# Designing a minibinder for ATP synthase subunit delta

The target is ATP synthase subunit delta from Alphaproteobacteria.

Target sequence: MQKISKFKTASVYARAWLDAAKDKKIEDKAFEEAKLLKAAYNQDSALWNLLAAPGDDRKIQRKIIENLAKKTNLSSITAETLALIAENGKLKATGLILDEFIKLYYQDKGIVEVRVETAVELTAAQDKKLRSVLETKLKAPILLEYTVKPEVLGGLRVRFKSFLIDDTLESKLGRIGQLIKSGSQ

Starting binder sequence: MSTLEKFLIVAKNLKMISKDPDYYEEFKEKAREKYGVNPERYTKEAAVDFALDLIDENPNLSLEEFKEKLIEHYEEFKKKKKKKKKKK

The predicted pose of the binder on its target:
């Protein structure tokens, strides 16, 4: 129950944040800020967890976040989003909200997220070729995420995170691993 | 200092007070002095404000130098706490 509620919360706040940022035409700046906040969260989530303690006054949590956002020069839309998260007692969901905002940003820009599982790290030449093939076949900008998994049969597996509703997407890309390894026509 | 580094400094001070109840009480007293009422509700705000004030007061220090200043403040507190115990 609580786990499902956190995902619903993340979606609601992230959508509202992106919509507000787009209305003010600062979604690119908000995206960079979201990446910075996620990096800070990943290095040390103590701020968010410690401020979210049960029983703490939500108006005080909001005030703390507003002051922090001001002193760190966050955009007004990002600052207001964090302040609303604090006032509504949702600071523990901040990591998930950041993840969802970044995902929605990619979807809005038409960026296709692609996870590549490989037996070994790709060379720079292999990476460039994979990007070229994917961008050509998908006619969209590509964001590649690599995971090295020695157990991958055939040495390469491509998975997509940002699907359009089209169950043929994997079939369109089904032989990409062979094309990249062969280097042939 | 970058935005990322400022968040990390604030997080460090909050973590330090969360791990030592006596140091948490130090910031509860700072909250009493600064806000006047319900110091227990404002302790974390006082800790955040302390870290941010330190950044504002020292605009040219590096992240590592700020970490050192936070540690120095904590060590000074511990030294003062030991002196009070010897008197009692």
């Amino acid at each position: 129950m609580q786990k499902i509620s956190k995902f619903k919360t993340a979606s609601v706040y992230a959508r509202a944040w992106l919509d507000a940022a787009k209305d003010k035409k600062i979604e690119d700046k908000a995206f960079e800020e979201a990446k910075l906040l996620k990096a800070a969260y990943n290095q040390d989530s103590a701020l968010w967890n410690l401020l979210a303690a049960p029983g703490d006054d939500r108006k005080i949590q909001r005030k703390i976040i507003e002051n922090l956002a001001k002193k760190t020069n966050l955009s007004s839309i990002t600052a207001e989003t964090l302040a609303l998260i604090a006032e509504n007692g949702k600071l523990k969901a901040t990591g998930l909200i950041l993840d969802e905002f970044i995902k929605l940003y990619y979807q809005d820009k038409g960026i296709v997220e692609v996870r590549v599982e490989t037996a070994v790290e790709l060379t720079a030449a292999q990476d460039k070729k994979l990007r070229s093939v994917l961008e050509t076949k998908l006619k969209a900008p590509i964001l590649l995420e690599y995971t090295v998994k020695p157990e991958v049969l055939g040495g390469l597996r491509v998975r997509f995170k940002s699907f359009l509703i089209d169950d043929t997407l994997e079939s369109k890309l089904g032989r990409i691993g062979q094309l990249i390894k062969s280097g042939s026509q | 200092m970058s935005t990322l580094e400022k968040f990390l400094i604030v997080a460090k001070n909050l973590k330090m007070i969360s791990k030592d109840p006596d140091y948490y009480e130090e910031f509860k007293e700072k909250a009493r002095e600064k806000y006047g009422v319900n110091p227990e509700r404002y302790t974390k705000e006082a800790a955040v404000d302390f870290a941010l004030d330190l950044i504002d007061e020292n605009p040219n220090l590096s992240l590592e130098e700020f970490k050192e200043k936070l540690i120095e403040h904590y060590e000074e507190f511990k030294k003062k706490k030991k002196k009070k115990k010897k008197k009692k």

All structures and effects on binding described here come from computation, not from experiment.

## 1. K44->V

Binder K44, in helix 3, forms a salt bridge with target D56, hydrogen-bonds to the backbone of L50 and rests against L51. What is the predicted effect of K44->V on binding?

Result: Strongly negative. The mutant has no reliable placement on the target, probably because valine lacks lysine's reach and charge. The starting design remains the incumbent, the best so far.

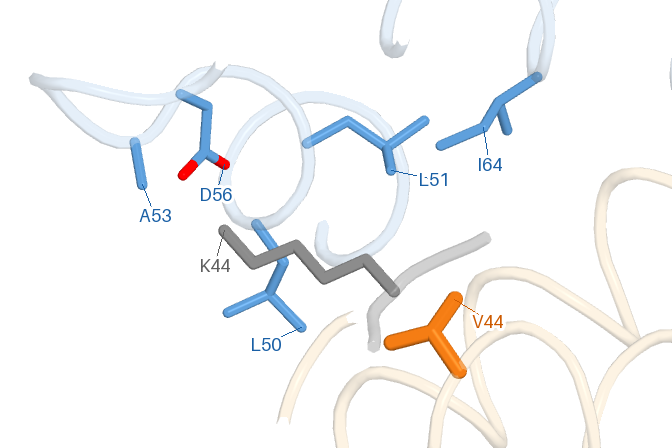
K44->V laid onto the earlier design's pose, with the old side chain gray, the new one orange and target L50, L51 and D56 blue. The close-ups each come from a single predicted structure, whose polar contacts are dashed; only those that persist from model to model count as bonds in the text.

## 2. L8->F

Binder L8, in helix 1, touches target Q43. At your best estimate, does L8->F strengthen, weaken or preserve binding?

Result: It weakens binding greatly, by this prediction. No dependable complex emerges, so it is only a guess that the rigid ring fits poorly here.

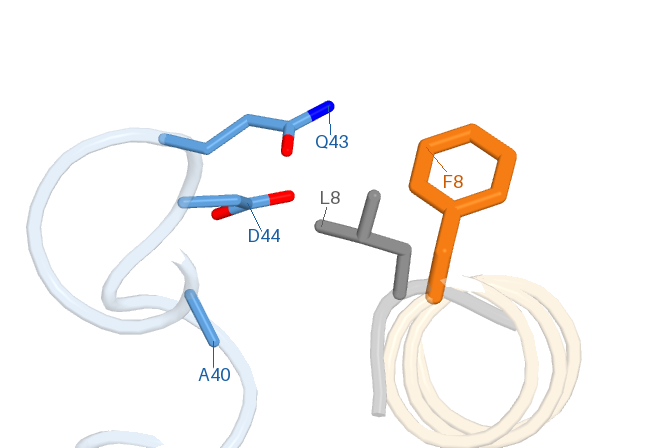
L8->F beside target A40, Q43 and D44.

## 3. A11->N and V48->M

Binder A11 lies against target L47, and binder V48 against target I64. Should A11->N with V48->M count as a gain-of-binding mutant?

Result: No, it is predicted to lose heavily, and its position on the target is uncertain. Both replacements are larger and may crowd the interface, but neither can be blamed alone.

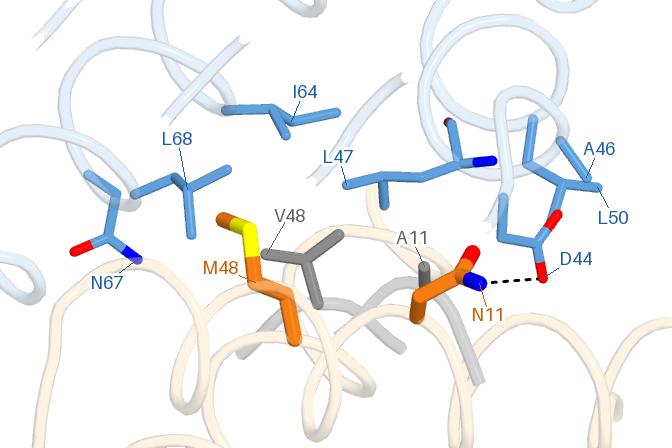
A11->N and V48->M with target D44, L47, I64 and L68.

## 4. L4->K

Binder L4, near the start of helix 1, touches target A39 and A40. Is there any binding penalty from L4->K?

Result: None; the prediction is a bonus, and this mutant becomes the incumbent. K4 touches the same two alanines, so the contacts leave the gain unexplained. Lysine may suit an interface edge, where its carbon chain can pack while its charge reaches water.

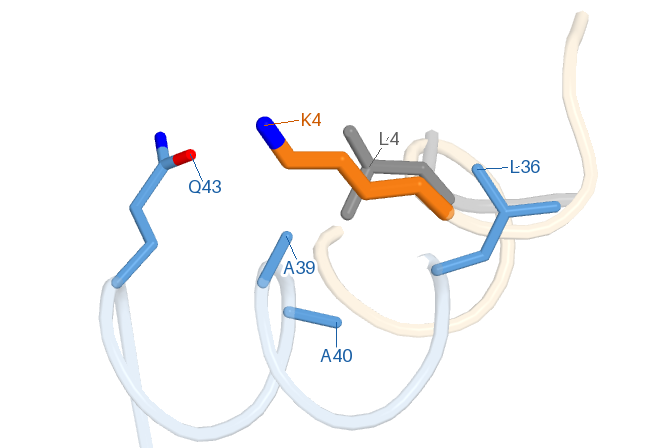
L4->K near target L36, A39, A40 and Q43.

## 5. L8->F alongside K4

In the new incumbent, binder L8 touches target A40 as well as Q43. Would you expect L8->F to help this binder engage the target?

Result: No, it is expected to hinder engagement severely. F8 only grazes target Q43 and D44. Binder D53 gains a salt bridge to target K71, but binder F7, L14 and S18 lose target L74, L47 and L50, respectively. The ring seems to disturb how helix 1 sits.

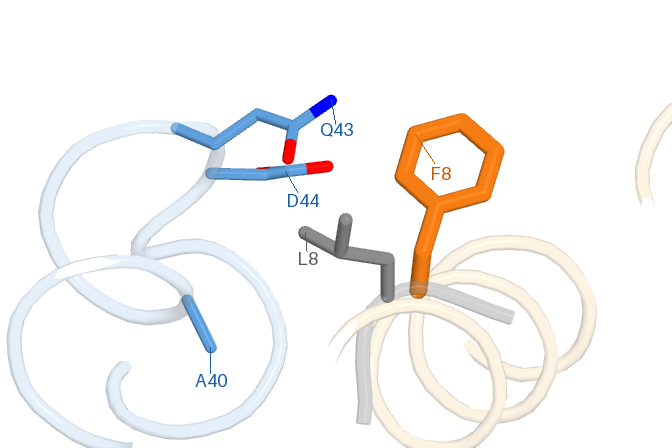
L8->F in the K4 binder, with target A40, Q43 and D44.

## 6. L8->I

Isoleucine matches the size of binder L8, which lies against target A40 and Q43. What is the computed effect of L8->I on binding?

Result: Negative. I8 keeps Q43 but loses A40, and binder K15 no longer packs against target D44. Shape probably matters here, since isoleucine branches closer to the backbone. The incumbent keeps L8.

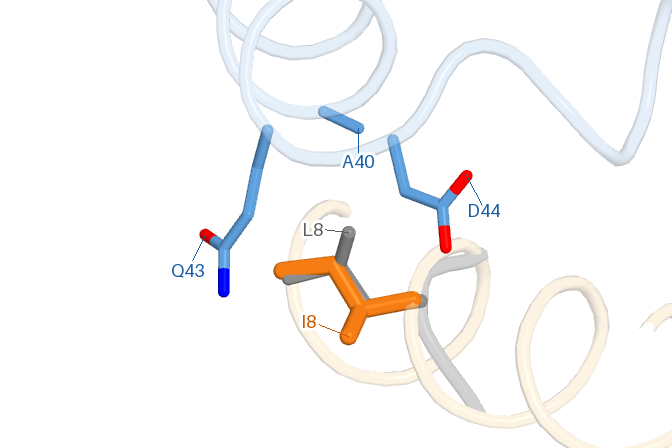
L8->I beside target A40, Q43 and D44.

## 7. R41->F and K44->R

Binder R41, in helix 3, forms a salt bridge with target D57 and touches I60. Binder K44 meets target L50, L51 and D56. Do you estimate that R41->F with K44->R strengthens, weakens or preserves binding?

Result: The pair sharply weakens predicted binding. R44 retains lysine's contacts, while F41 keeps I60 but loses the salt bridge. Binder K15 also stops packing against target D44, and binder D56 loses its bridge to target K71. The missing charge at 41 is a plausible cause, though it is not isolated.

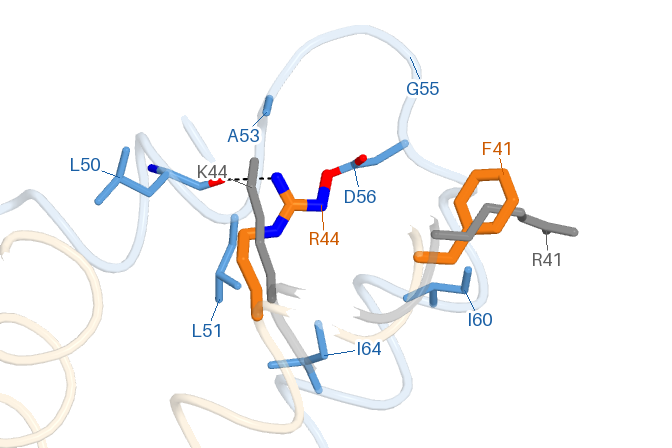
R41->F and K44->R with target L50, L51, D56 and I60.

## 8. V10->W

Binder V10, in helix 1, contacts target L47. Should V10->W be considered a gain-of-binding mutant?

Result: No, the computed loss is large. The binder finds no convincing pose, which suggests too little room for tryptophan's double ring, however hydrophobic the surroundings.

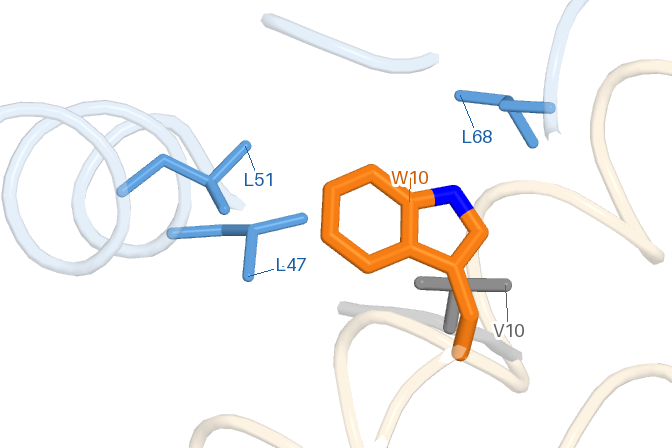
V10->W near target L47, L51 and L68.

## 9. Y42->I and D49->N

In helix 3, binder Y42 leans on target I60, and binder D49 hydrogen-bonds to target N67. Any binding penalty from Y42->I with D49->N?

Result: Yes, a penalty is predicted. Both new residues keep those contacts, but binder R41 loses its packing against target I60. A smaller residue at 42 might support its neighbor less well, although the lost charge at 49 could also matter.

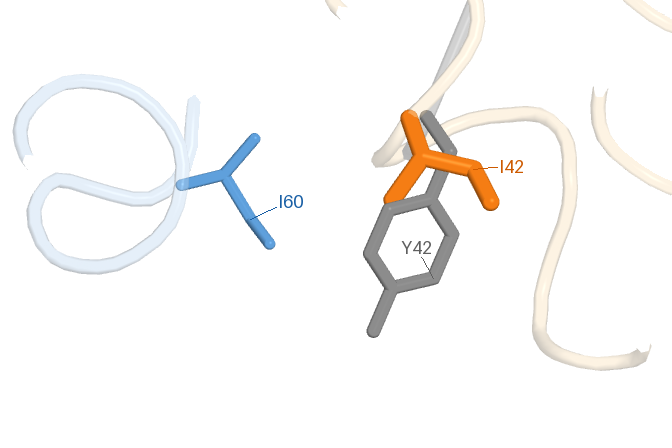
Y42->I beside target I60.

## 10. T43->V

Binder T43, in helix 3, makes no lasting contact with the target. Would you expect T43->V to help engagement?

Result: Yes, it is predicted to help, and the incumbent now carries K4 and V43. Valine makes no consistent target contact either, so the interface offers no explanation. Exchanging a hydroxyl for a methyl group may improve the binder's own packing.

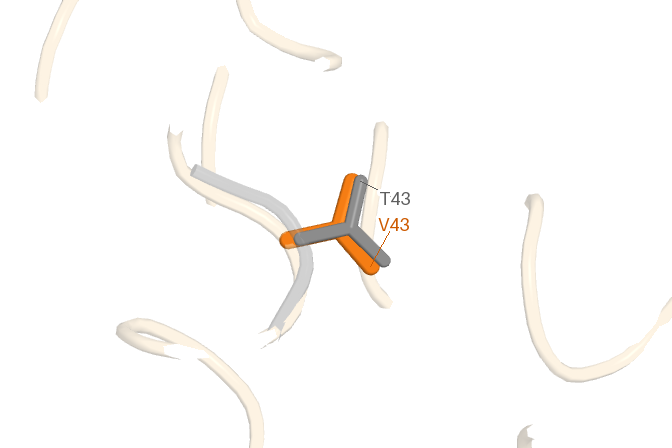
T43->V, with no target residue close enough to draw.

## 11. R41->K

Binder R41 pairs with target D57 and lies against I60. What is the modelled effect of R41->K, which keeps the positive charge?

Result: Negative. K41 preserves both contacts, while binder V10 loses target L47. The local contacts do not explain the decline, though arginine's broader charged group may hold the salt bridge in a better geometry.

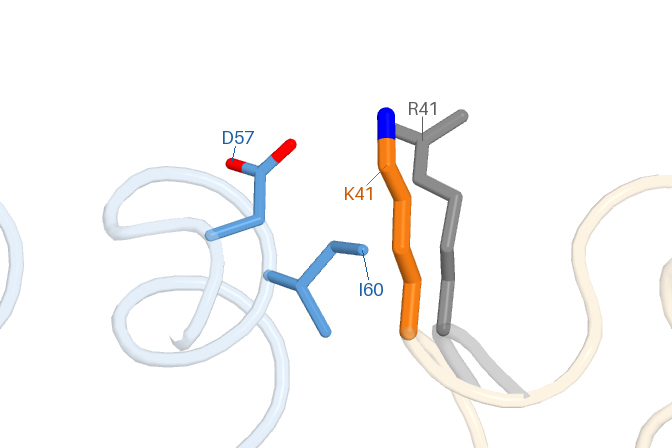
R41->K with target D57 and I60.

## 12. K4->R and K44->L

In this incumbent, binder K4 touches target A39 and A40 and also hydrogen-bonds to Q43. Binder K44 engages target L50, L51 and D56. What is your estimate for K4->R with K44->L: stronger, weaker or preserved binding?

Result: Far weaker, by this computed estimate, with no trustworthy bound arrangement. Leucine cannot make lysine's salt bridge or side-chain hydrogen bond, which likely echoes the valine result, although R4 may contribute.

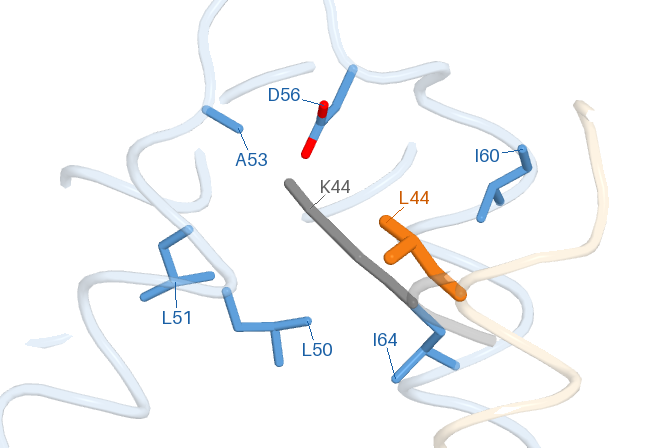
K44->L near target L50, L51 and D56.

## 13. L14->W and R41->I

Binder L14, in helix 1, sits against target L47 and L51, while binder R41 meets target D57 and I60. Is L14->W with R41->I a gain-of-binding mutant?

Result: No, predicted binding falls steeply. W14 touches target L50 instead, and I41 keeps only I60. Binder A11 gains target A46, but binder K4, F7 and V10 lose target A40, W48 and L47, respectively. Added bulk on helix 1, the lost salt bridge or both may be responsible.

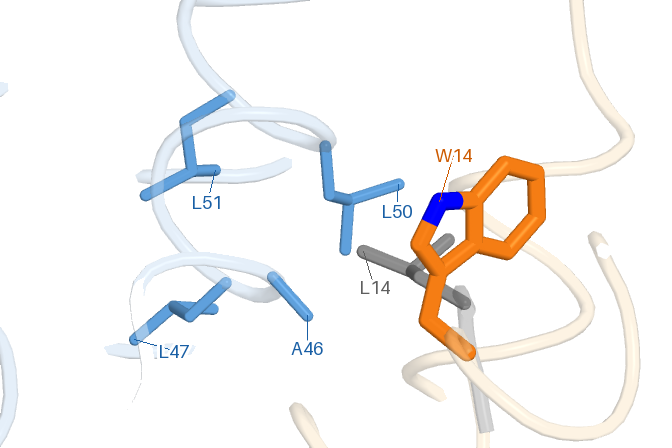
L14->W with target A46, L47, L50 and L51.

## 14. K4->H and K44->R

Binder K4 contacts target A39, A40 and Q43, and binder K44 contacts target L50, L51 and D56. Does K4->H with K44->R carry a binding penalty?

Result: Yes, a large predicted one, and the mutant cannot be placed with confidence. Both mutants containing R44 fare badly, hinting that charge alone is insufficient there, but each carries a second replacement.

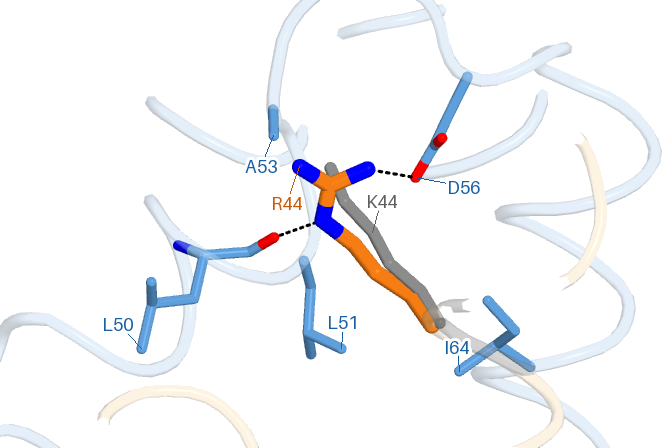
K44->R near target L50, L51 and D56.

## 15. E45->L and D53->M

In helix 3, binder E45 touches target I64, and binder D53 forms a salt bridge with target K71. Would you expect E45->L with D53->M to aid engagement?

Result: No, modelled engagement seems about the same, so the incumbent stays. L45 spreads across target I60, K63 and I64, while M53 has no steady partner. Binder V10 trades target L47 for L68, and binder D56 gains packing against K71, but binder F7 and L8 lose target L74 and A40, respectively. The gains and losses may cancel.

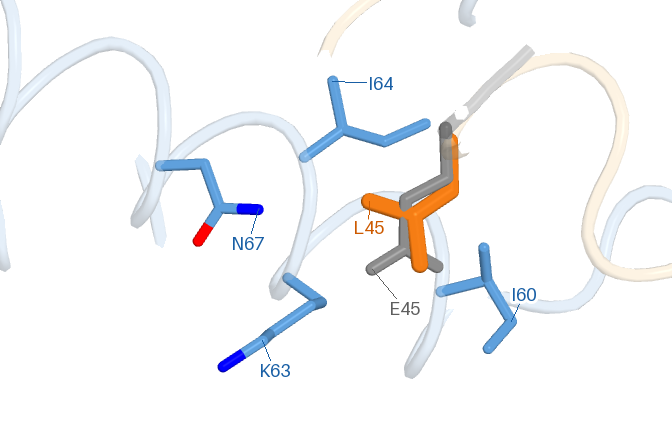
E45->L with target I60, K63, I64 and N67.

## 16. K4->I and R41->K

Binder K4 touches target A39 and A40 and hydrogen-bonds to Q43, while binder R41 meets target D57 and I60. What is the predicted effect of K4->I with R41->K?

Result: Very negative. I4 contacts target L36 and A40 without the hydrogen bond, K41 keeps I60 without the salt bridge, and binder V10 loses target L47. R41->K is already unfavorable alone, so the larger drop suggests that I4 adds a cost.

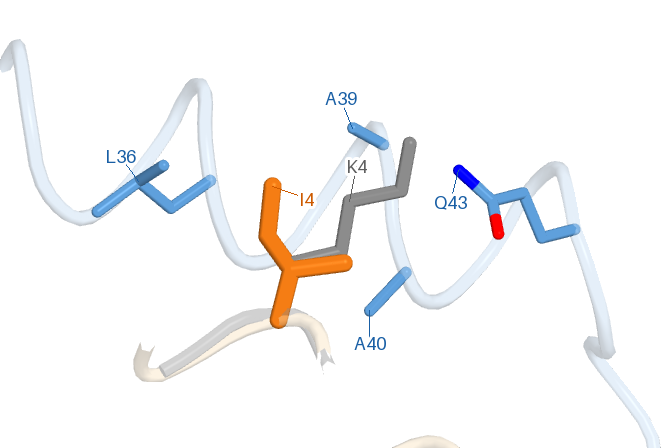
K4->I near target L36, A39, A40 and Q43.

## 17. F7->I and A11->S

In helix 1, binder F7 nestles among target L37, W48, L68, T72 and L74, and binder A11 touches target L47. By your estimate, does F7->I with A11->S strengthen, weaken or preserve binding?

Result: It strengthens predicted binding, and both replacements join the incumbent. I7 touches only target A40. S11 packs against target D44 and L47 and hydrogen-bonds to the D44 side chain and the backbones of D44, A46 and L47. Binder T3 gains target L74, while binder V10 loses target L47. Serine's small polar side chain may outweigh the lost aromatic packing, or isoleucine may let the helix settle better; neither is tested alone.

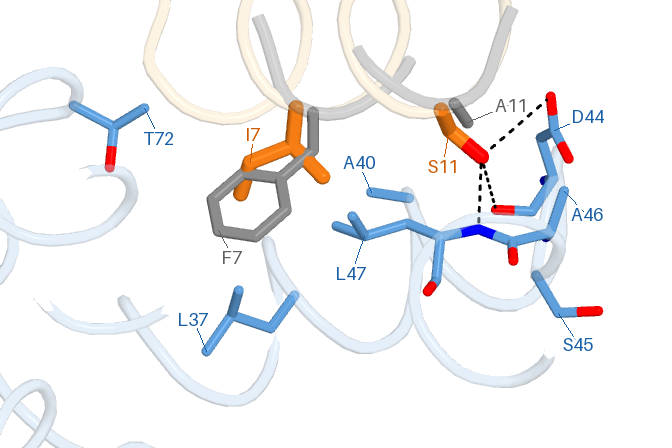
F7->I and A11->S with target L37, A40, D44, A46 and L47.

## What the target wants from a binder

The best design carries L4->K, F7->I, A11->S and T43->V, and is predicted to bind far better than the start.

Final binder sequence: MSTKEKILIVSKNLKMISKDPDYYEEFKEKAREKYGVNPERYVKEAAVDFALDLIDENPNLSLEEFKEKLIEHYEEFKKKKKKKKKKK

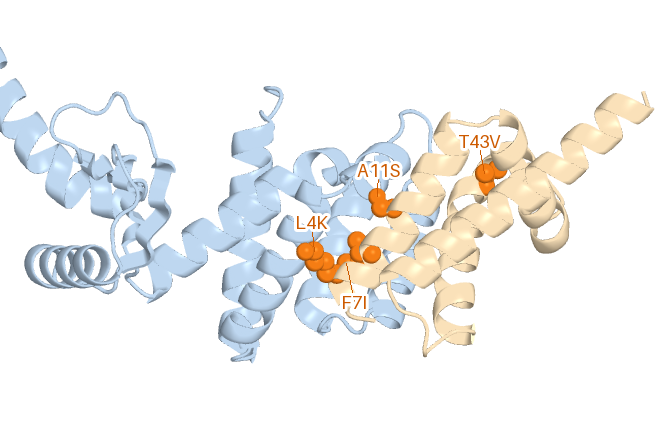
The final complex, with the target pale blue, the binder pale orange and side chains that differ from the start as orange spheres.

The predictions favor two helices that cover a hydrophobic patch and surround it with polar contacts. Binder V10, L14, V48 and L52 together cover target L47, L51, I64 and L68. Salt bridges join binder K15 to target D44, binder E45 to target K63, and binder D53 and D56 to target K71.

On helix 1, they favor lysine at 4, leucine at 8, and isoleucine at 7 together with a small hydrogen-bonding serine at 11. On helix 3, they favor long, positive side chains: arginine at 41 facing target D57 and lysine at 44 facing target D56. Valine is preferred at 43, away from the contacts, while 45 and 53 together tolerate hydrophobic replacements without benefit.

The predictions argue against large aromatic rings at binder positions 8 and 10, and possibly 14, and against removing the positive charge at 44 or, less certainly, 41. They disfavor even the conservative L8->I and R41->K, suggesting that this target needs a matching shape as well as matching chemistry.